Side-chain changes in a minibinder against an expansin-like protein

The target is an expansin-like EG45 domain-containing protein from Magnoliopsida.

Target sequence: MKMQKQRVLTFLLFTASLTFPSLIHSLGAKCAANAPSVQQTQVGNGYPPKFMVEVQNNCPMCPVINIHLKCGGFPQALVNPRLLKVVAPDDCVVNGGLPLSPLQEISFNYSHQKFLMHPSSWSFQCE

Starting binder sequence: GPSPAQERRLQRLFRLYRRLKRLIYQYEYNGGTAAQLRRIEYYYRRMARLARRARRNANDEYSRTLVRFLYRFLREARRFIRRARQ

Co-folded model of the target and the binder:
Amino acid sequence: MKMQKQRVLTFLLFTASLTFPSLIHSLGAKCAANAPSVQQTQVGNGYPPKFMVEVQNNCPMCPVINIHLKCGGFPQALVNPRLLKVVAPDDCVVNGGLPLSPLQEISFNYSHQKFLMHPSSWSFQCE
Amino acid sequence: GPSPAQERRLQRLFRLYRRLKRLIYQYEYNGGTAAQLRRIEYYYRRMARLARRARRNANDEYSRTLVRFLYRFLREARRFIRRARQ
């Protein structure tokens, strides 16, 4: 039995008004330690600065779908929506929600002062 | 699956992989200094040492798949370092 990743990776196992399954499975929770990563690297020395953004599925076993990032006020005009689509304030969808294969990476560039980006939700499609 | 010790090694390896990849991109795009190359070589050696240990302990499919991926990256990084030294 596998536990589906919650939307907030660091807010875990809470039982406020919602009851989570009490059982934590070990190997069956494939990729629990392999959350997607976002890495930004400044490329070039011009103005405005240019950044290469890399989003990677860090799981060696399972595809990942529906990767969302917190992206601040990122404007859609800076990037092809096929690569990163702004769907709401501070909410961007990677790859149109389509799968990244195990260990697959997608990348894109933008020219602007840096926007902080980090993963907010995703679903591994194991077995 | 991997033992807890192997799992920790693989997690550390993946952090080194991401760090080294970023340093190589910075070298290629932002200007290649000797100091940057020395830092790349330092992280390459650290990653390679830990990868050998992870390979020795790769007794499950998760480990073997990840180690194979990380070794492919290490080969590319070594080729980059050789070219940068020329």

None of these binders has been made or tested; all structures and effects on binding are predictions.

1. In this binder, Y25I greatly boosts predicted binding. Y25, on the binder's first helix, lies against target strand residues M52 and E54 and hydrogen-bonds to E54. Isoleucine gives up E54, keeps M52 and adds T41, while binder N30 loses its hydrogen bond to the backbone of target G44. A compact, branched hydrophobe probably fits the methionine and threonine surface well enough to outweigh those bonds. This variant becomes the parent.

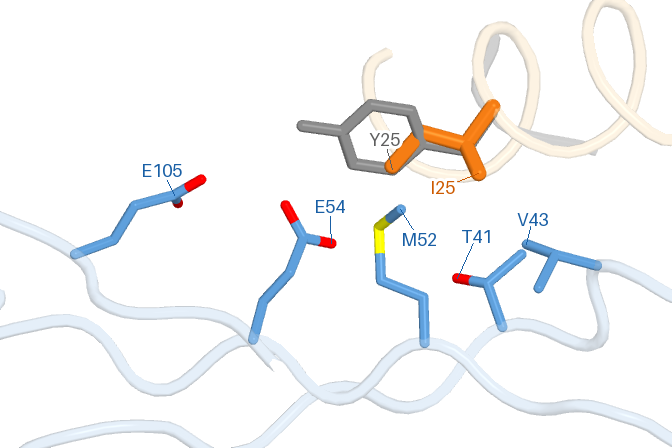
Y25I beside target T41, V43, M52, E54 and E105, with the old side chain gray, the new one orange and target residues blue. Only one of the repeated predictions is pictured each time, with dashes for its possible hydrogen bonds; some don't hold up in repeat predictions, and the text doesn't count them.

2. For Y62H, the prediction is a large loss of binding relative to the parent. Y62, on the third helix, hydrogen-bonds to target N34 and rests against N34, P60 and M61. With histidine the binder docks differently, and H62 instead bonds to the backbone of target P60 and meets P102. Losing the hold on N34 and M61 may be the cost, though the altered pose makes one contact hard to blame. Y62 stays.

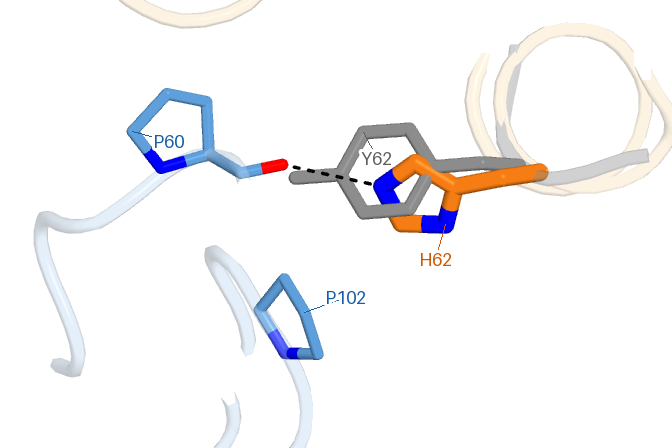
Y62H near target P60 and P102, with the old binder superposed on the new pose.

3. Carrying Y17Q, the binder is predicted to bind far worse than the parent. Y17, on the first helix, both leans on target Q56 and hydrogen-bonds to it. Glutamine only grazes Q56, and binder F14 also comes away from target N58 and L103. The rigid ring probably supplies reach and surface that a flexible amide cannot, so Y17 is retained.

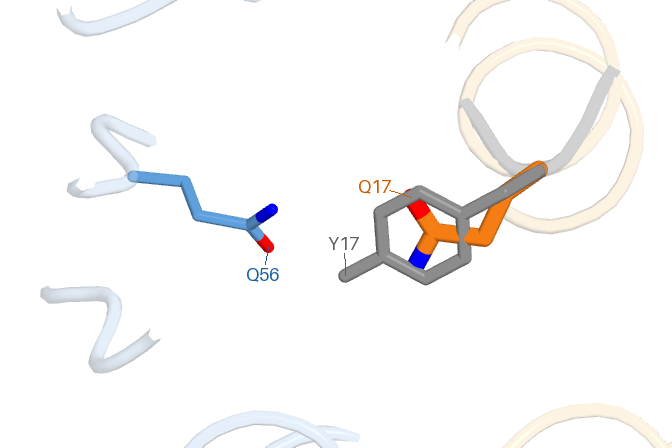
Y17Q and target Q56, with the old binder overlaid on the new pose.

4. F14L improves predicted binding. F14, also on the first helix, sits against target N58 and L103, whereas leucine only brushes N34 and N58. The new contacts appear elsewhere: binder Q11 hydrogen-bonds to the backbone of target A33, and binder R18 settles against target S37. Removing the bulky ring may let this stretch of helix seat more closely. The parent now carries Y25I and F14L.

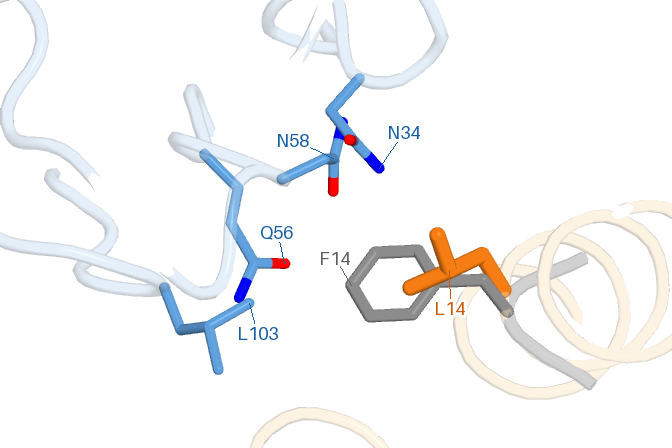
F14L among target N34, Q56, N58 and L103.

5. The Y29F variant comes out level with the parent in predicted binding. Near the end of the first helix, either ring covers target V43 and M52, although the pose shifts with phenylalanine. The hydroxyl seems to add little on this hydrophobic patch. The parent keeps Y29.

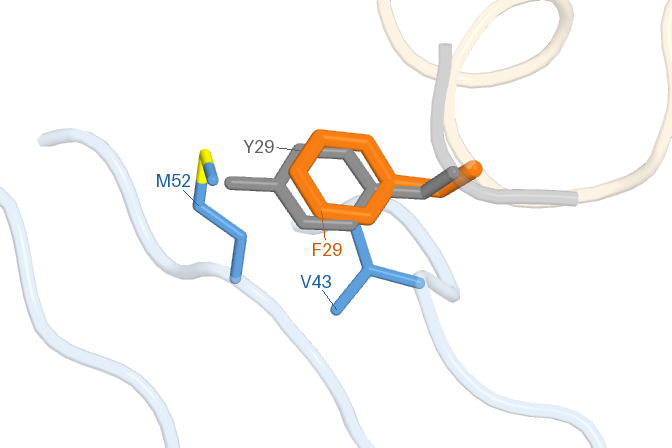
Y29F against target V43 and M52.

6. Carrying Y62H, now on top of F14L, the binder is expected to bind better than the parent. This time histidine preserves the hydrogen bond to target N34 and the contacts with P60 and M61, shedding only tyrosine's packing against N34. The smaller ring may fit these loops more comfortably. Only F14L separates this variant from variant 2, so the predicted effect of histidine depends on what sits on another helix. Y62H is carried forward.

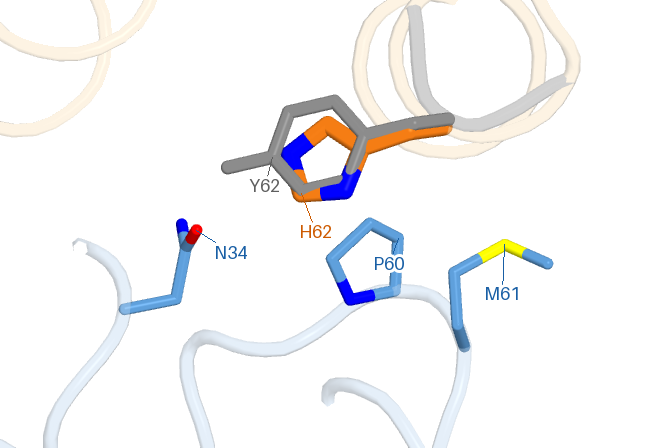
Y62H with target N34, P60 and M61.

7. In this binder, E7F sharply reduces predicted binding. E7, early in the first helix, touches target loop residue A33, and phenylalanine does the same, so the contacts do not explain the drop. A large hydrophobe may simply be a poor substitute for a well-solvated carboxylate at this end of the interface. E7 stays.

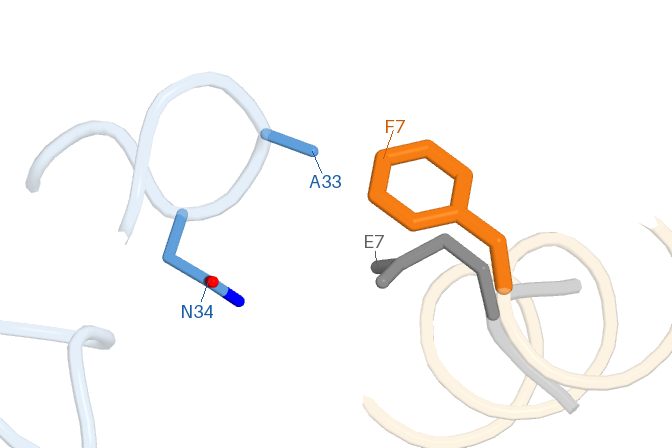
E7F beside target A33 and N34.

8. For L14T, the computed result is a large loss against the parent. Leucine makes only glancing contact with target N34 and N58, yet with threonine the binder cannot be placed reliably on the target, leaving no new contacts to interpret. Threonine is polar and branches next to the backbone, which helices tend to disfavor, so it may weaken a helix that both leucine and phenylalanine support. L14 is kept.

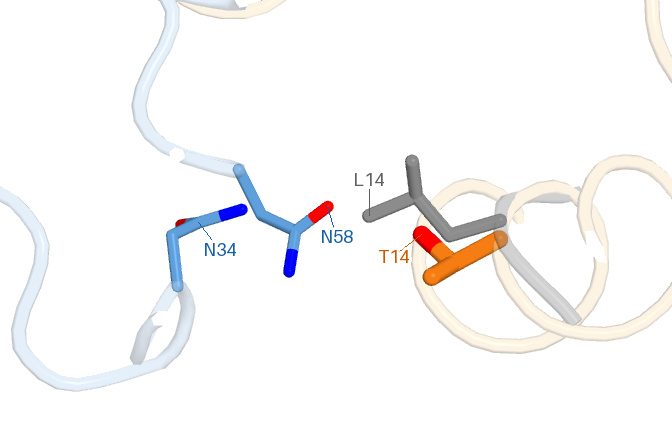
L14T near target N34 and N58, with the variant superposed on the parent's pose.

9. With I25A, the binder is predicted to bind much more weakly than the parent. Isoleucine fits against target T41 and M52, which alanine scarcely reaches, and binder Y29 loses M52 as well. A methyl group probably leaves this patch underfilled, suggesting that the gain over tyrosine takes more than removing bulk. I25 remains.

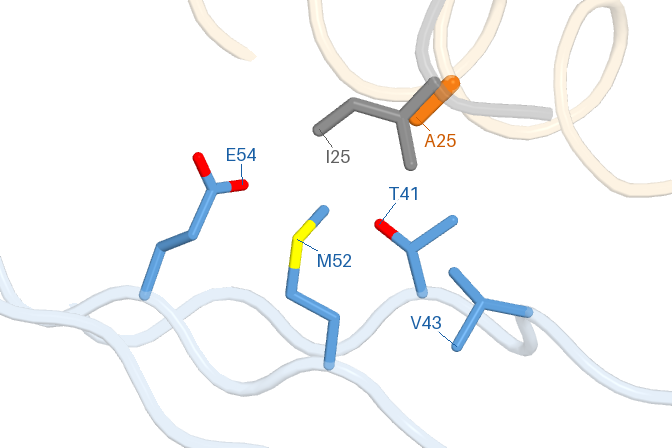
I25A facing target T41, V43, M52 and E54.

10. E61T leaves predicted binding essentially unchanged. Glutamate and threonine both lie against target M61 from the binder's third helix. That contact appears to need only some side-chain surface, with little role for the charge. The parent keeps E61.

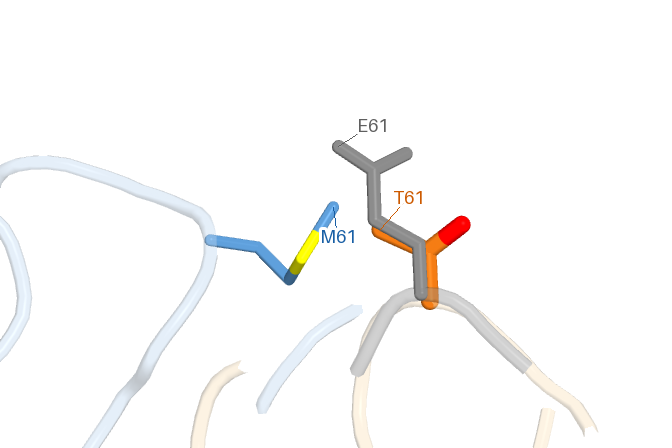
E61T next to target M61.

11. For H62F, the prediction is parity with the parent. Phenylalanine cannot make histidine's hydrogen bond to target N34, but it rests against that residue and keeps P60 and M61, while binder Q11 picks up a hydrogen bond to N34. These contacts plausibly make up the difference, so the ring at 62 need not be polar. H62 stays.

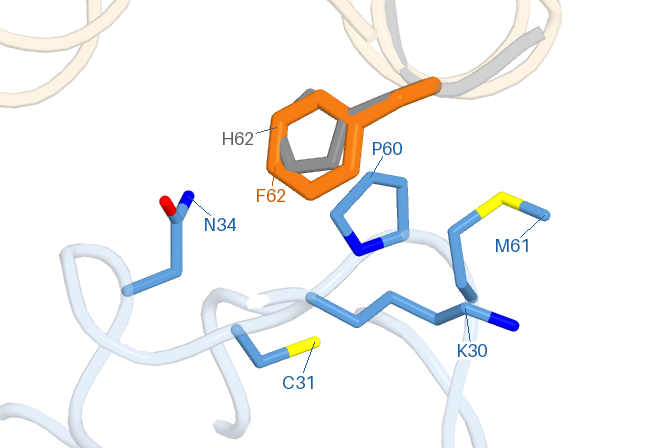
H62F among target K30, C31, N34, P60 and M61.

12. Carrying Y29W, the binder is expected to bind far worse than the parent. Tryptophan meets target V43 and M52 just as tyrosine does, so the contacts offer no explanation. Since phenylalanine is tolerated, the larger double ring may be too much for this patch. Y29 is retained.

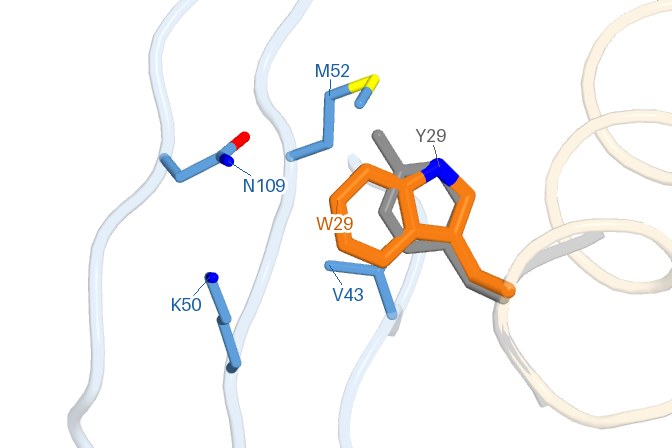
Y29W with target V43, K50, M52 and N109.

13. In this binder, R18A makes little difference to predicted binding. R18, on the first helix, lies against target S37 and has a backbone hydrogen bond with Q39. Alanine keeps the bond but loses S37, and binder Y17 no longer packs against target Q56. The arginine side chain seems dispensable, which also argues against the S37 contact being the main benefit of F14L. The parent keeps R18.

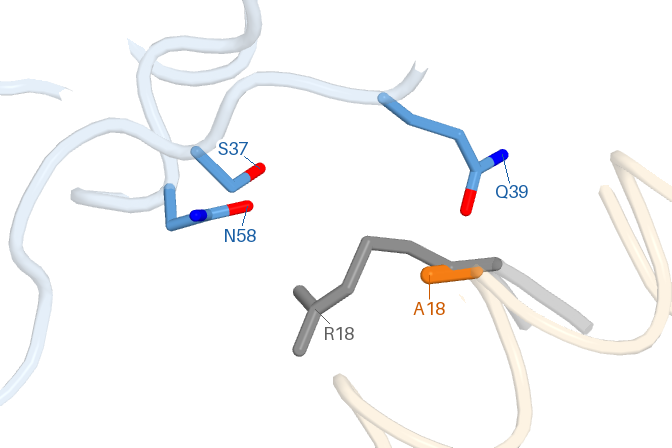
R18A near target S37, Q39 and N58.

14. The H62N variant shows a large predicted loss relative to the parent. Asparagine still meets target P60 and M61, but the hydrogen bond to N34 is gone and, unlike with phenylalanine, no packing replaces it. Together with variant 2, this suggests that position 62 needs to engage N34 in some way, and that a ring is better able to do so. H62 remains.

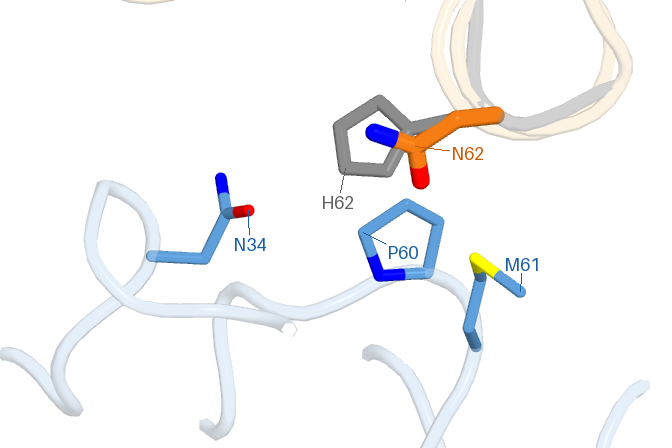
H62N with target N34, P60 and M61, and the old binder overlaid on the new pose.

15. With I25M, the binder is predicted to bind worse than the parent. Methionine keeps target T41 and M52 and extends to V43, but binder Y29 loses target M52 and binder H62 loses target M61. The longer, more flexible chain may gain its own contact by unsettling others. I25 stays.

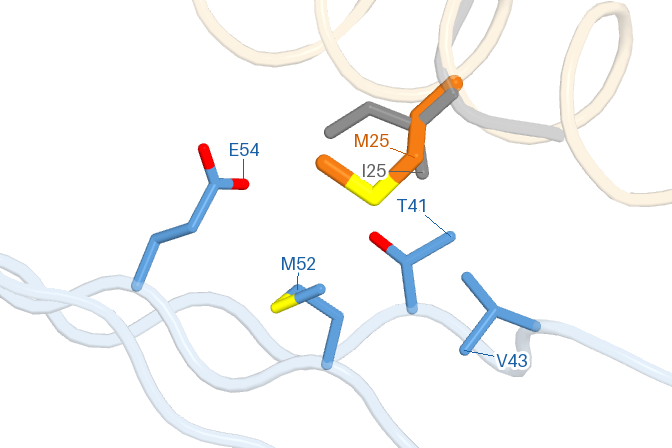
I25M facing target T41, V43, M52 and E54.

16. E7L greatly reduces predicted binding. Glutamate rests against target A33, whereas with leucine no dependable binding arrangement emerges. Both hydrophobic replacements thus fare badly, hinting that glutamate's charge or polarity matters in a way its modest contact does not reveal. E7 is kept.

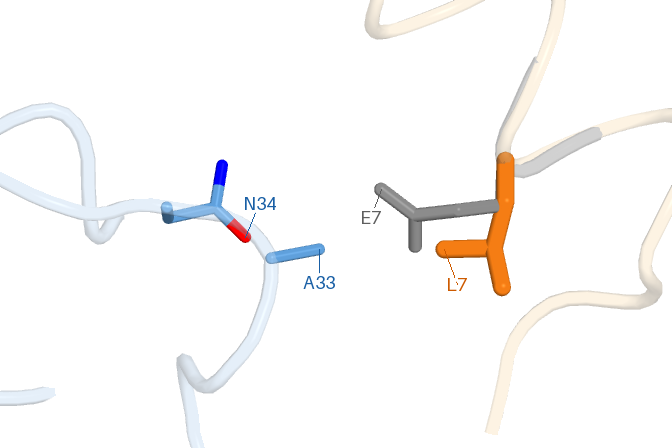
E7L near target A33 and N34, with the variant superposed on the parent's pose.

The best design overall is variant 6, which combines F14L, Y25I and Y62H. It is predicted to bind far better than the starting binder, and its interface is modelled with confidence.

Final binder sequence: GPSPAQERRLQRLLRLYRRLKRLIIQYEYNGGTAAQLRRIEYYYRRMARLARRARRNANDEHSRTLVRFLYRFLREARRFIRRARQ

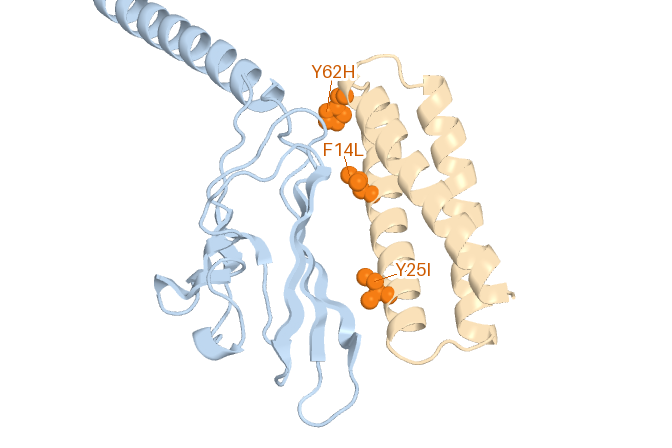
The whole final complex, with the target pale blue, the binder pale orange and the side chains that differ from the start as orange spheres.

Against this target, the predictions favor close-fitting side chains of moderate size where the first helix crosses the strands. Binder position 25 does best with isoleucine against target T41 and M52, ahead of tyrosine, alanine and methionine. Position 29 takes tyrosine or phenylalanine over target V43 and M52, and position 17 favors tyrosine for its reach to target Q56. Leucine suits position 14 despite making little direct contact, and glutamate suits position 7 beside target A33.

On the third helix, position 62 favors a ring that engages target N34 as well as P60 and M61. Histidine and phenylalanine both serve alongside L14, but histidine fares badly with F14. Binder positions 18 and 61 tolerate the smaller residues tried. Binder K21 forms salt bridges with target E54 and E105, binder T65 and L66 meet target P60, and binder F69 meets target L103; these are never varied, so their importance is untested.

The predictions argue against hydrophobes at binder position 7, threonine at 14, glutamine at 17, an undersized or overlong side chain at 25, tryptophan at 29 and asparagine at 62.